User: What surface does this antibody Fv cover on its target, lactoylglutathione lyase from Pseudoalteromonas?

Target: MQVDDIRVFVPCKNYQQSCDFYQALGFNVEPASGDLSIATSGECSLFLQRYYKKEFAENLMLQVCVLNINEAFNTISKLTHFDIRFEGIKQEPWGKVIYLWGPSGELLHITELN

Starting design: VH: EVQLQESGAELMKPGASVKISCKATGYTFTLAFMEWIKQRPGHSLEWIGEINPLRGSTYYNEKVKGKVTFTADASSNTAYMQLSSLTSEDSAVYYCARDGPGDRYWGQGTTLTVSS VL: DIELTQSPATLSVTPGDSVSLSCRASQSIDENLHWYQQKSHESPRLLIKYATTLLSGIPSRFSGSGSGTDFTLSINSVETEDFGVYFCQQTYDDYSTFGGGTKLDIK

Structure prediction before any mutation:
């Protein structure tokens, strides 16, 4: 099997809030249908899905690799209007990480790799 | 096309148990939840709960705990709802519905009559 | 539990009239409200999802509005096929509820 692409479905508890959140993180968010948006950053994309189950959303973890963790931290720190939670920059063996829980409970490992 | 085929009408006596089935076709059974809804004659729709057929996790309306048990059989694409200790209050039409991304699809309903 | 209160319980109208049906939630549910039509001896039919999104194949005389706690289903120029009972449903979290219904009768 040769994989051409992987795109993750992020279940959204509040669909518009999730779209606004990913746009504020720097993704370009565009509707794909009435129930689905595509969030794109460079060559990377994910789906924001107008369908929510706690069981799907709160067990979802993504590594979001960034070029500059301090710039990412500054961006995240300004997102005071969203239902999110994050921790300060943590040094891991593979890089610097911000653990960020999105508005639907999805866990983002915002990571500047070594 | 998504289709949900429920088992046929049931006539039961008080105190018995009944198991209603819902066979799913037209989608991948384990990728959507199966929802159950009750409607007594002349009354509104009442959400009973739902099951994730993949993991077997269940979510019940608090008011029906102890009355209802959901199961699912992925090999036959069939969800089941068991009602125990039947009373006349359980006389209703029972619907299954697909709860997944996109639109909801409903079964045709199963009429349950509980009479002495 | 999130309670949905529908009003009025019954509307009697003549074909051609325009109507509005109300659904009120006991707490904010954002846009997580869906409208169904049910005719005698039939399963409910989804008309509008997420408060405002009209399903494919549903006539454009149907529309939905609202968010948070107050929601409205509007039917502009009621037709004879529109008579029946209308239900709202919330899916805000993993535990859903339905409203009590509004019966739309011919006058």
């Amino acid at each position: 099997m040769q994989v051409d692409d992987i795109r993750v479905f992020v279940p959204c508890k509040n669909y518009q809030q999730s779209c606004d959140f990913y746009q504020a993180l720097g993704f370009n968010v565009e509707p794909a249908s009435g129930d689905l948006s595509i969030a794109t950053s460079g060559e990377c994309s994910l789906f924001l899905q107008r369908y929510y189950k706690k069981e799907f959303a709160e067990n979802l973890m993504l590594q979001v690799c960034v070029l500059n963790i301090n710039e990412a931290f500054n961006t995240i720190s300004k997102l005071t209007h969203f239902d999110i939670r994050f921790e300060g920059i943590k040094q891991e063996p593979w890089g610097k990480v911000i653990y960020l829980w999105g508005p639907s409970g999805e866990l983002l490992h915002i990571t500047e790799l070594n | 096309e998504v289709q949900l085929q429920e088992s046929g009408a049931e006539l039961m006596k008080p105190g018995a148990s009944v198991k209603i089935s819902c066979k799913a076709t037209g989608y991948t059974f384990t990728l959507a939840f199966m929802e159950w809804i009750k409607q007594r004659p002349g009354h509104s729709l009442e959400w009973i709960g739902e099951i994730n057929p993949l993991r077997g996790s269940t979510y019940y309306n608090e008011k029906v705990k102890g009355k209802v048990t959901f199961t699912a059989d992925a090999s036959s694409n069939t969800a089941y709802m068991q009602l125990s200790s039947l009373t006349s209050e359980d006389s209703a039409v029972y619907y299954c519905a697909r709860d997944g991304p996109g639109d909801r699809y409903w079964g045709q309903g199963t009429t349950l009559t509980v009479s002495s | 539990d999130i309670e949905l209160t529908q009003s009025p319980a019954t509307l009697s109208v003549t074909p051609g009239d325009s109507v509005s049906l109300s659904c009120r939630a006991s707490q904010s549910i954002d846009e997580n409200l869906h409208w169904y039509q049910q005719k005698s001896h039939e399963s409910p039919r989804l008309l509008i999802k997420y408060a405002t999104t009209l399903l494919s194949g549903i006539p454009s005389r149907f529309s939905g509005s609202g968010s948070g706690t107050d929601f409205t289903l509007s039917i502009n120029s009621v037709e004879t096929e529109d008579f029946g009972v209308y239900f709202c449903q919330q899916t805000y979290d993993d535990y859903s509820t339905f409203g009590g219904g509004t019966k739309l009768d011919i006058k």

Advisor: It covers a patch of loops with adjoining helix and strand, rich in charged and aromatic side chains. All structures and binding effects here are computed, with none measured.

The patch includes Lys13, Asn14, Asp35 and the stretch from Gln49 to Phe56. Target residues have no prefix, while H: and L: mark the binder's heavy and light chains, each numbered sequentially.

User: H:Tyr59 hydrogen-bonds to Glu55, H:Asp99 to Tyr51 while pairing with Lys53, and L:Asp94 to the Lys54 backbone. Should I expect H:Y59R, H:D99W and L:D94E to leave binding intact, or change it?

Advisor: Change it, much for the worse, in the prediction. No reliable pose emerges. Tryptophan may crowd the space beside Lys53, but the three effects cannot be separated.

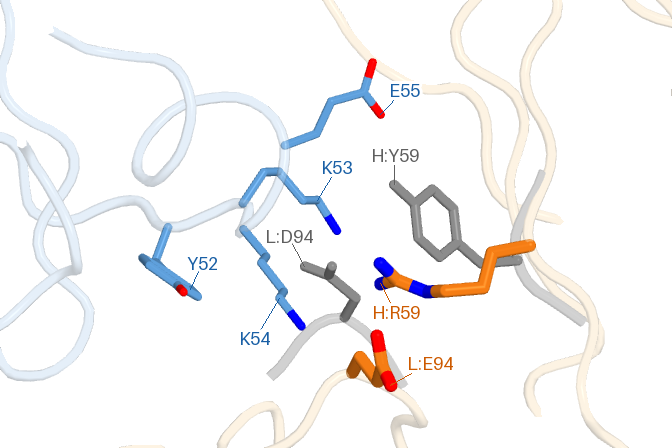
H:Y59R and L:D94E on the earlier pose, with old side chains gray, new ones orange, and target Tyr52, Lys53, Lys54 and Glu55 blue. Each close-up shows one of several predicted models, with close polar atoms joined by dashes; the discussion ignores those that don't recur across predictions.

User: H:Ser57 hydrogen-bonds to Glu55, and L:Asp30 to Asn14. Do H:S57T and L:D30N, with H:D99N beside Lys53, reduce the binder's hold?

Advisor: Yes, the predicted hold is reduced. H:Thr57 keeps its bond, but H:Asn99 loses the Lys53 salt bridge and L:Asn30 only rests against Asn14. Those losses may matter, though L:Asp94 gains a bridge to Lys53, so the cause is unclear.

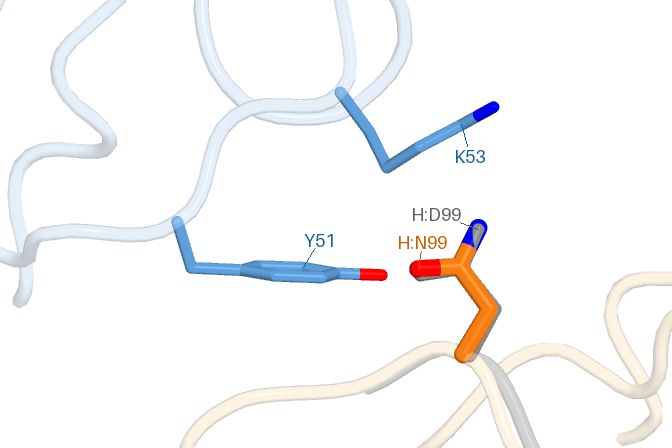
H:D99N beside target Tyr51 and Lys53.

User: H:Phe33 lies against Lys53 and Phe56. Would H:F33Y be a gain or a loss for binding?

Advisor: Neither one, as modelled. Tyrosine keeps the packing and hydrogen-bonds to Glu55, while H:Tyr59 loses its own bond there, probably an even trade. The starting design remains the baseline.

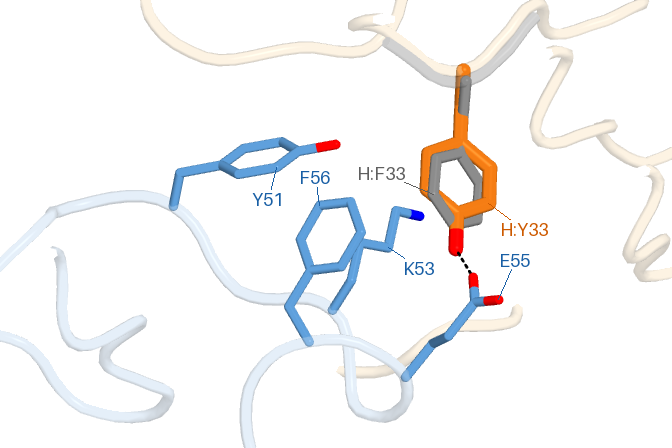
H:F33Y among target Tyr51, Lys53, Glu55 and Phe56.

User: L:Glu31 only grazes Asn14, Tyr15 and Gln16. Should I expect L:E31V to leave binding intact, or change it?

Advisor: Change it, for the better, by prediction, so this variant becomes the baseline. Valine sits against Asn14, where a compact nonpolar group may fit better than a long acid. L:Tyr50 gains packing with Tyr51 and moves its hydrogen bond from the Arg50 backbone to that of Tyr52, and L:Thr53 meets Arg50. H:Ser57 loses its Glu55 bond, and H:Pro101 its Gln49 contact.

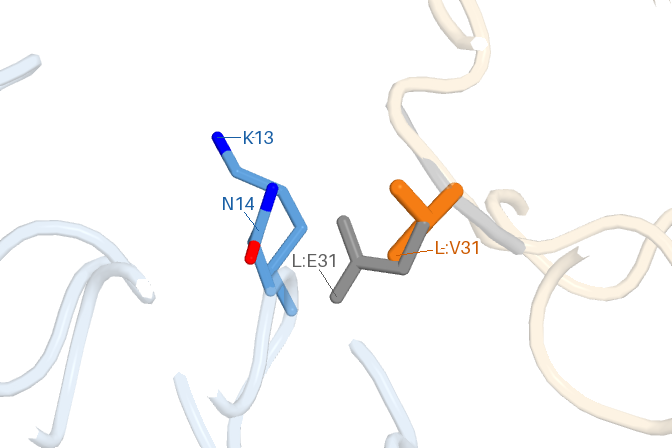
L:E31V near target Lys13 and Asn14, with the old binder laid onto the new pose.

User: L:Asn32 bonds to the Lys13 backbone, L:Tyr92 leans on Lys13, and L:Asp93 skims Lys54. Do L:N32R, L:Y92L and L:D93P weaken the hold?

Advisor: Yes, the computed hold is greatly reduced. Arginine keeps the backbone bond and proline reaches Tyr52 and Lys53, but leucine finds no stable contact. Although the heavy chain gains Glu55 contacts, L:Val31 and L:Tyr50 lose their recent ones, suggesting that the light chain sits less well.

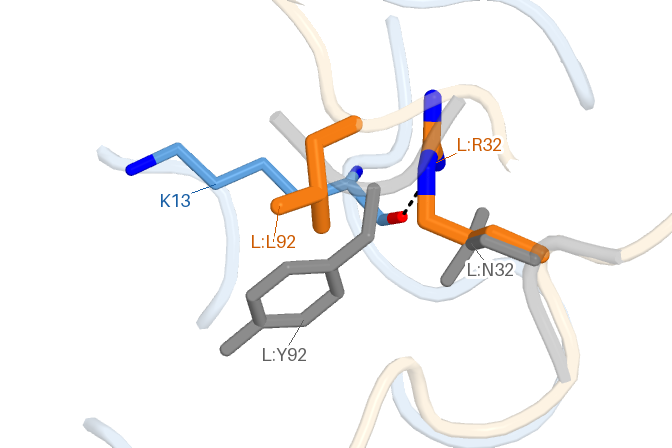
L:N32R and L:Y92L near target Lys13, with the old binder laid onto the new pose.

User: H:Phe33 covers Lys53 and Phe56, L:Thr53 bonds to Arg50, and L:Asp93 hardly reaches Lys54. Would H:F33Q, L:T53P and L:D93N be a gain or a loss?

Advisor: A predicted loss. Glutamine only brushes the target, proline touches Arg50 without the hydrogen bond, and L:Asn93 stays peripheral. Losing the ring and that bond plausibly outweighs a new bond from L:Asp94 to the Lys54 backbone.

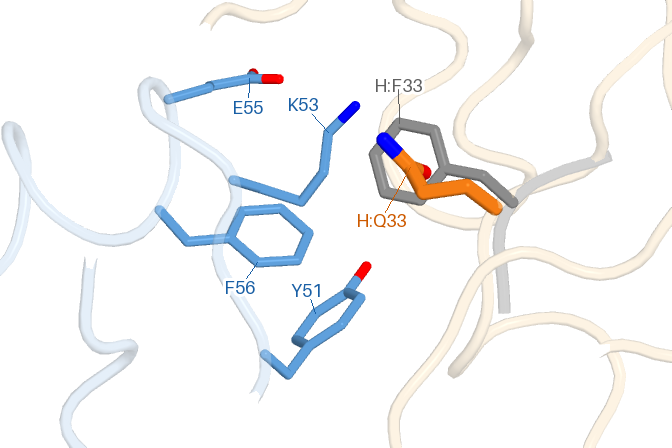
H:F33Q among target Tyr51, Lys53, Glu55 and Phe56.

User: Take that same ring, H:Gly102 at the edge of Asp35, and L:Asp30 on Asn14. Should H:F33D, H:G102N and L:D30Y leave binding intact, or change it?

Advisor: Change it, with far worse binding expected. The variant cannot be placed with confidence. Stripping the ring from Lys53 and Phe56 is one possible cause.

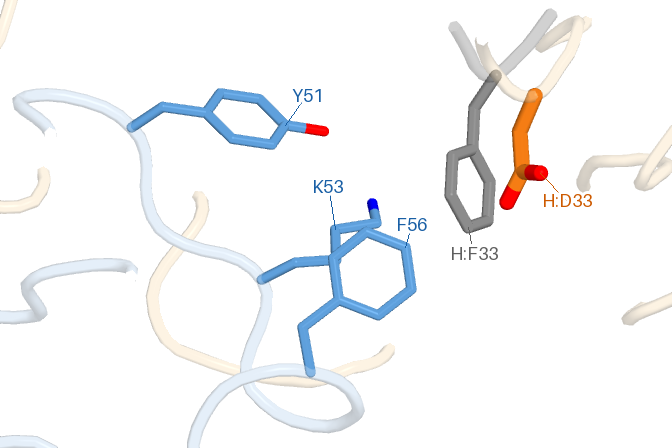
H:F33D on the earlier pose, with target Tyr51, Lys53 and Phe56.

User: H:Phe33 and H:Asp99 both meet Lys53, and L:Tyr92 meets Lys13. Do H:F33Y, H:D99N and L:Y92L reduce the hold?

Advisor: No, the predicted hold becomes firmer, and all three enter the baseline. H:Tyr33 keeps its packing and bonds to Glu55, H:Asn99 trades the salt bridge for a backbone hydrogen bond with Tyr51, and L:Leu92 lies along Lys13. L:Asp93 also pairs with Lys54. Each substitution appears earlier in a neutral or poorer variant, so the benefit seems to depend on context.

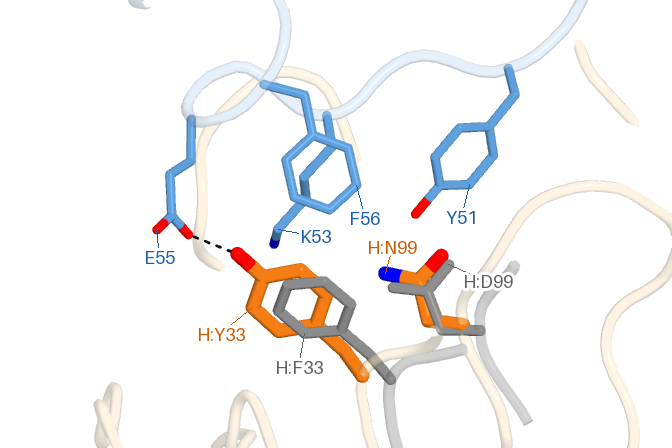
H:F33Y and H:D99N with target Tyr51, Lys53, Glu55 and Phe56.

User: H:Arg55 pairs with Glu55, H:Pro101 rests on Tyr51, and L:Asp30 bonds to Asn14. Would H:R55P, H:P101Y and L:D30G be a gain or a loss?

Advisor: A large computed loss, with no trustworthy pose. Moving prolines and adding glycine could reshape the contacting loops, besides removing those side chains.

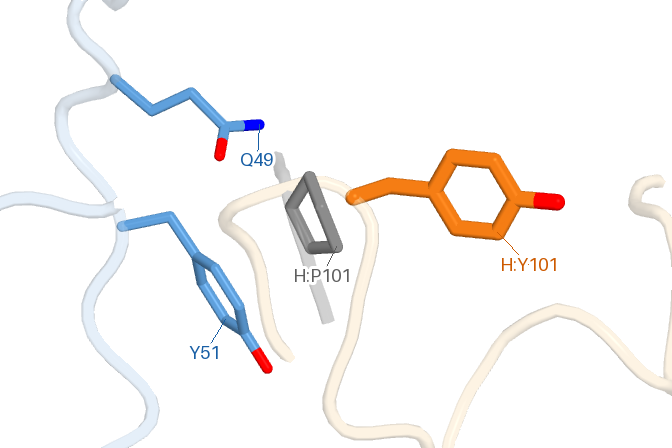
H:P101Y on the earlier pose, beside target Gln49 and Tyr51.

User: H:Tyr33 bonds to Glu55, which H:Tyr59 now scarcely touches. Should H:Y33F and H:Y59E, with L:D30L at Asn14, leave binding intact, or change it?

Advisor: Change it, sharply for the worse, as modelled. The placement is uncertain, but glutamate might repel Glu55, and neither phenylalanine nor leucine can supply the old side-chain hydrogen bonds.

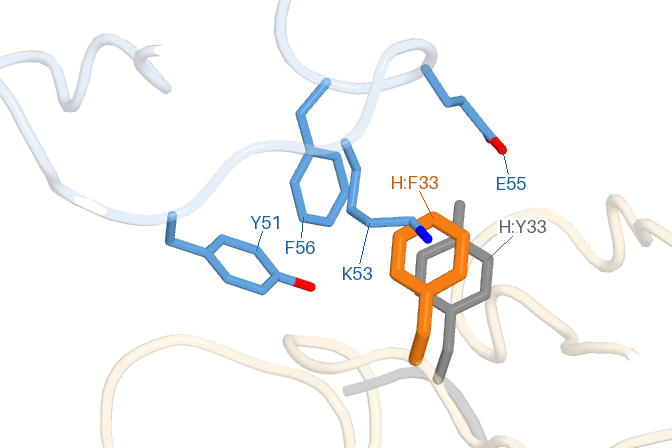
H:Y33F among target Tyr51, Lys53, Glu55 and Phe56.

User: H:Asn52, like H:Tyr59, now only skirts Glu55, while L:Asp30 still bonds to Asn14. Do H:N52R, H:Y59H and L:D30N loosen the hold?

Advisor: No, it is predicted to become firmer, making this the baseline. H:Arg52 lies against Phe56, H:His59 stays marginal, and L:Asn30 keeps both bond and packing at Asn14. H:Arg55 loses its Glu55 salt bridge. Arginine's flat end suits an aromatic neighbour and may explain the gain, though no variant isolates it.

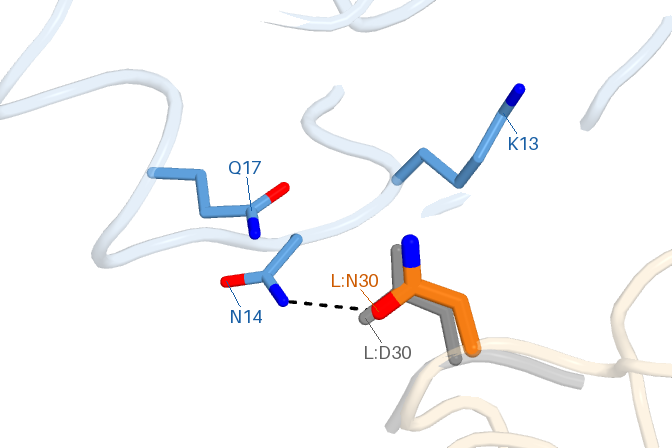
L:D30N near target Lys13, Asn14 and Gln17.

User: H:Glu50 forms a salt bridge with Lys53. Would H:E50W be a gain or a loss?

Advisor: A large predicted loss, leaving no convincing pose. This substitution acts alone, so the missing charge, the added bulk or both are probably responsible.

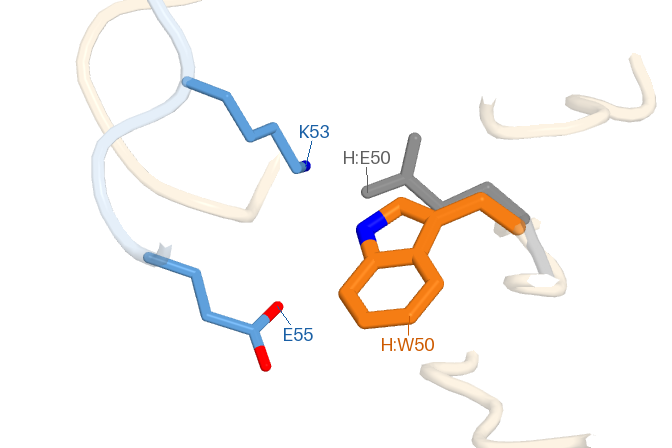
H:E50W on the earlier pose, beside target Lys53 and Glu55.

User: H:His59 grazes Lys53 and Glu55, L:Tyr50 engages Arg50 through Tyr52, and L:Asp94 meets Lys53 and the Glu55 backbone. Should H:H59Q, L:Y50M and L:D94N leave binding intact, or change it?

Advisor: Change it, for far worse predicted binding. Glutamine makes no lasting contact, and methionine and asparagine merely brush the target. The lost aromatic packing and Lys53 salt bridge are both plausible causes.

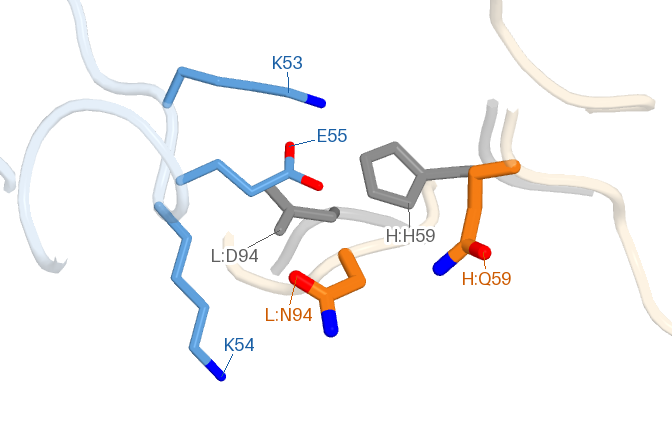
L:D94N and H:H59Q near target Lys53, Lys54 and Glu55.

User: H:Gly102 just reaches Asp35. Does H:G102K reduce the hold?

Advisor: Yes, the modelled hold drops steeply, and no dependable pose remains. Despite the nearby acid, the loop may lack room for lysine or need glycine's backbone flexibility.

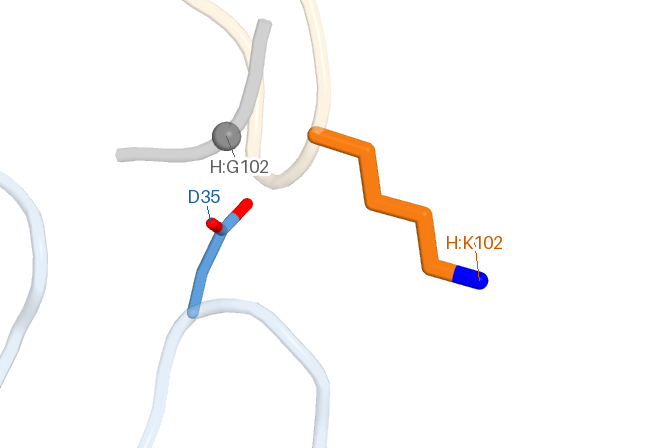
H:G102K on the earlier pose, beside target Asp35.

User: H:Arg52 touches Phe56, L:Lys49 pairs with Asp35, and L:Asp94 with Lys53. Would H:R52S, L:K49T and L:D94P be a gain or a loss?

Advisor: A heavy loss is expected. No clear pose forms, perhaps because the packing and both charge pairs go at once.

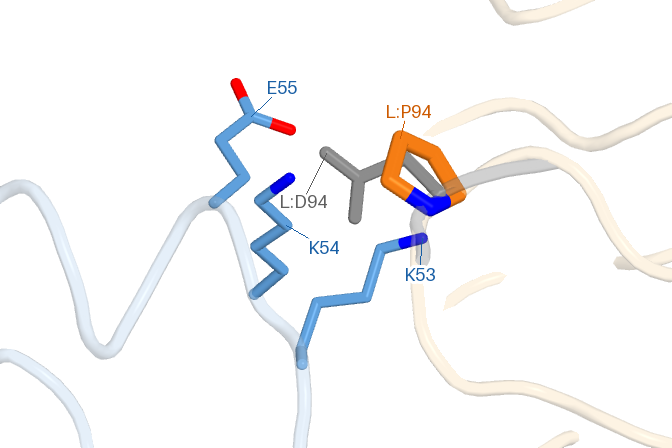
L:D94P on the earlier pose, with target Lys53, Lys54 and Glu55.

User: Which design comes out best overall?

Advisor: The one carrying H:F33Y, H:N52R, H:Y59H, H:D99N, L:D30N, L:E31V and L:Y92L. It is predicted to bind far better than the start, with a confidently modelled interface.

Final design: VH: EVQLQESGAELMKPGASVKISCKATGYTFTLAYMEWIKQRPGHSLEWIGEIRPLRGSTHYNEKVKGKVTFTADASSNTAYMQLSSLTSEDSAVYYCARNGPGDRYWGQGTTLTVSS VL: DIELTQSPATLSVTPGDSVSLSCRASQSINVNLHWYQQKSHESPRLLIKYATTLLSGIPSRFSGSGSGTDFTLSINSVETEDFGVYFCQQTLDDYSTFGGGTKLDIK

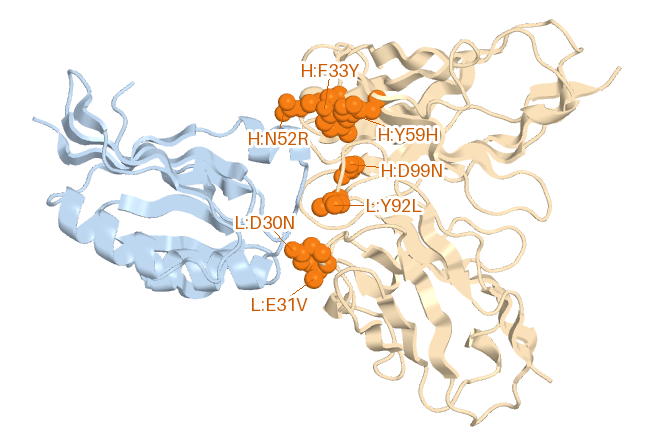
The whole final complex, with the target pale blue, the binder pale orange and the substituted side chains as orange spheres.

User: What does this target want from a binder?

Advisor: The predictions favor acids at H:50 and L:94 facing Lys53, an aromatic ring at H:33 across Lys53 and Phe56, and arginine at H:52 against Phe56. They also favor tyrosine at L:50 along Arg50 to Tyr52, asparagine at H:99 and proline at H:101 by Tyr51, and lysine at L:49 opposite Asp35. Around Lys13 and Asn14, they prefer small hydrogen-bonding residues at L:30 and L:32, valine at L:31 and a packing side chain at L:92.

The clearest things to avoid are tryptophan at H:50 and lysine at H:102. Replacing the rings at H:33 or L:50 with nonaromatic residues, or neutralizing L:Asp94, also looks unfavorable, though that evidence comes only from combined substitutions.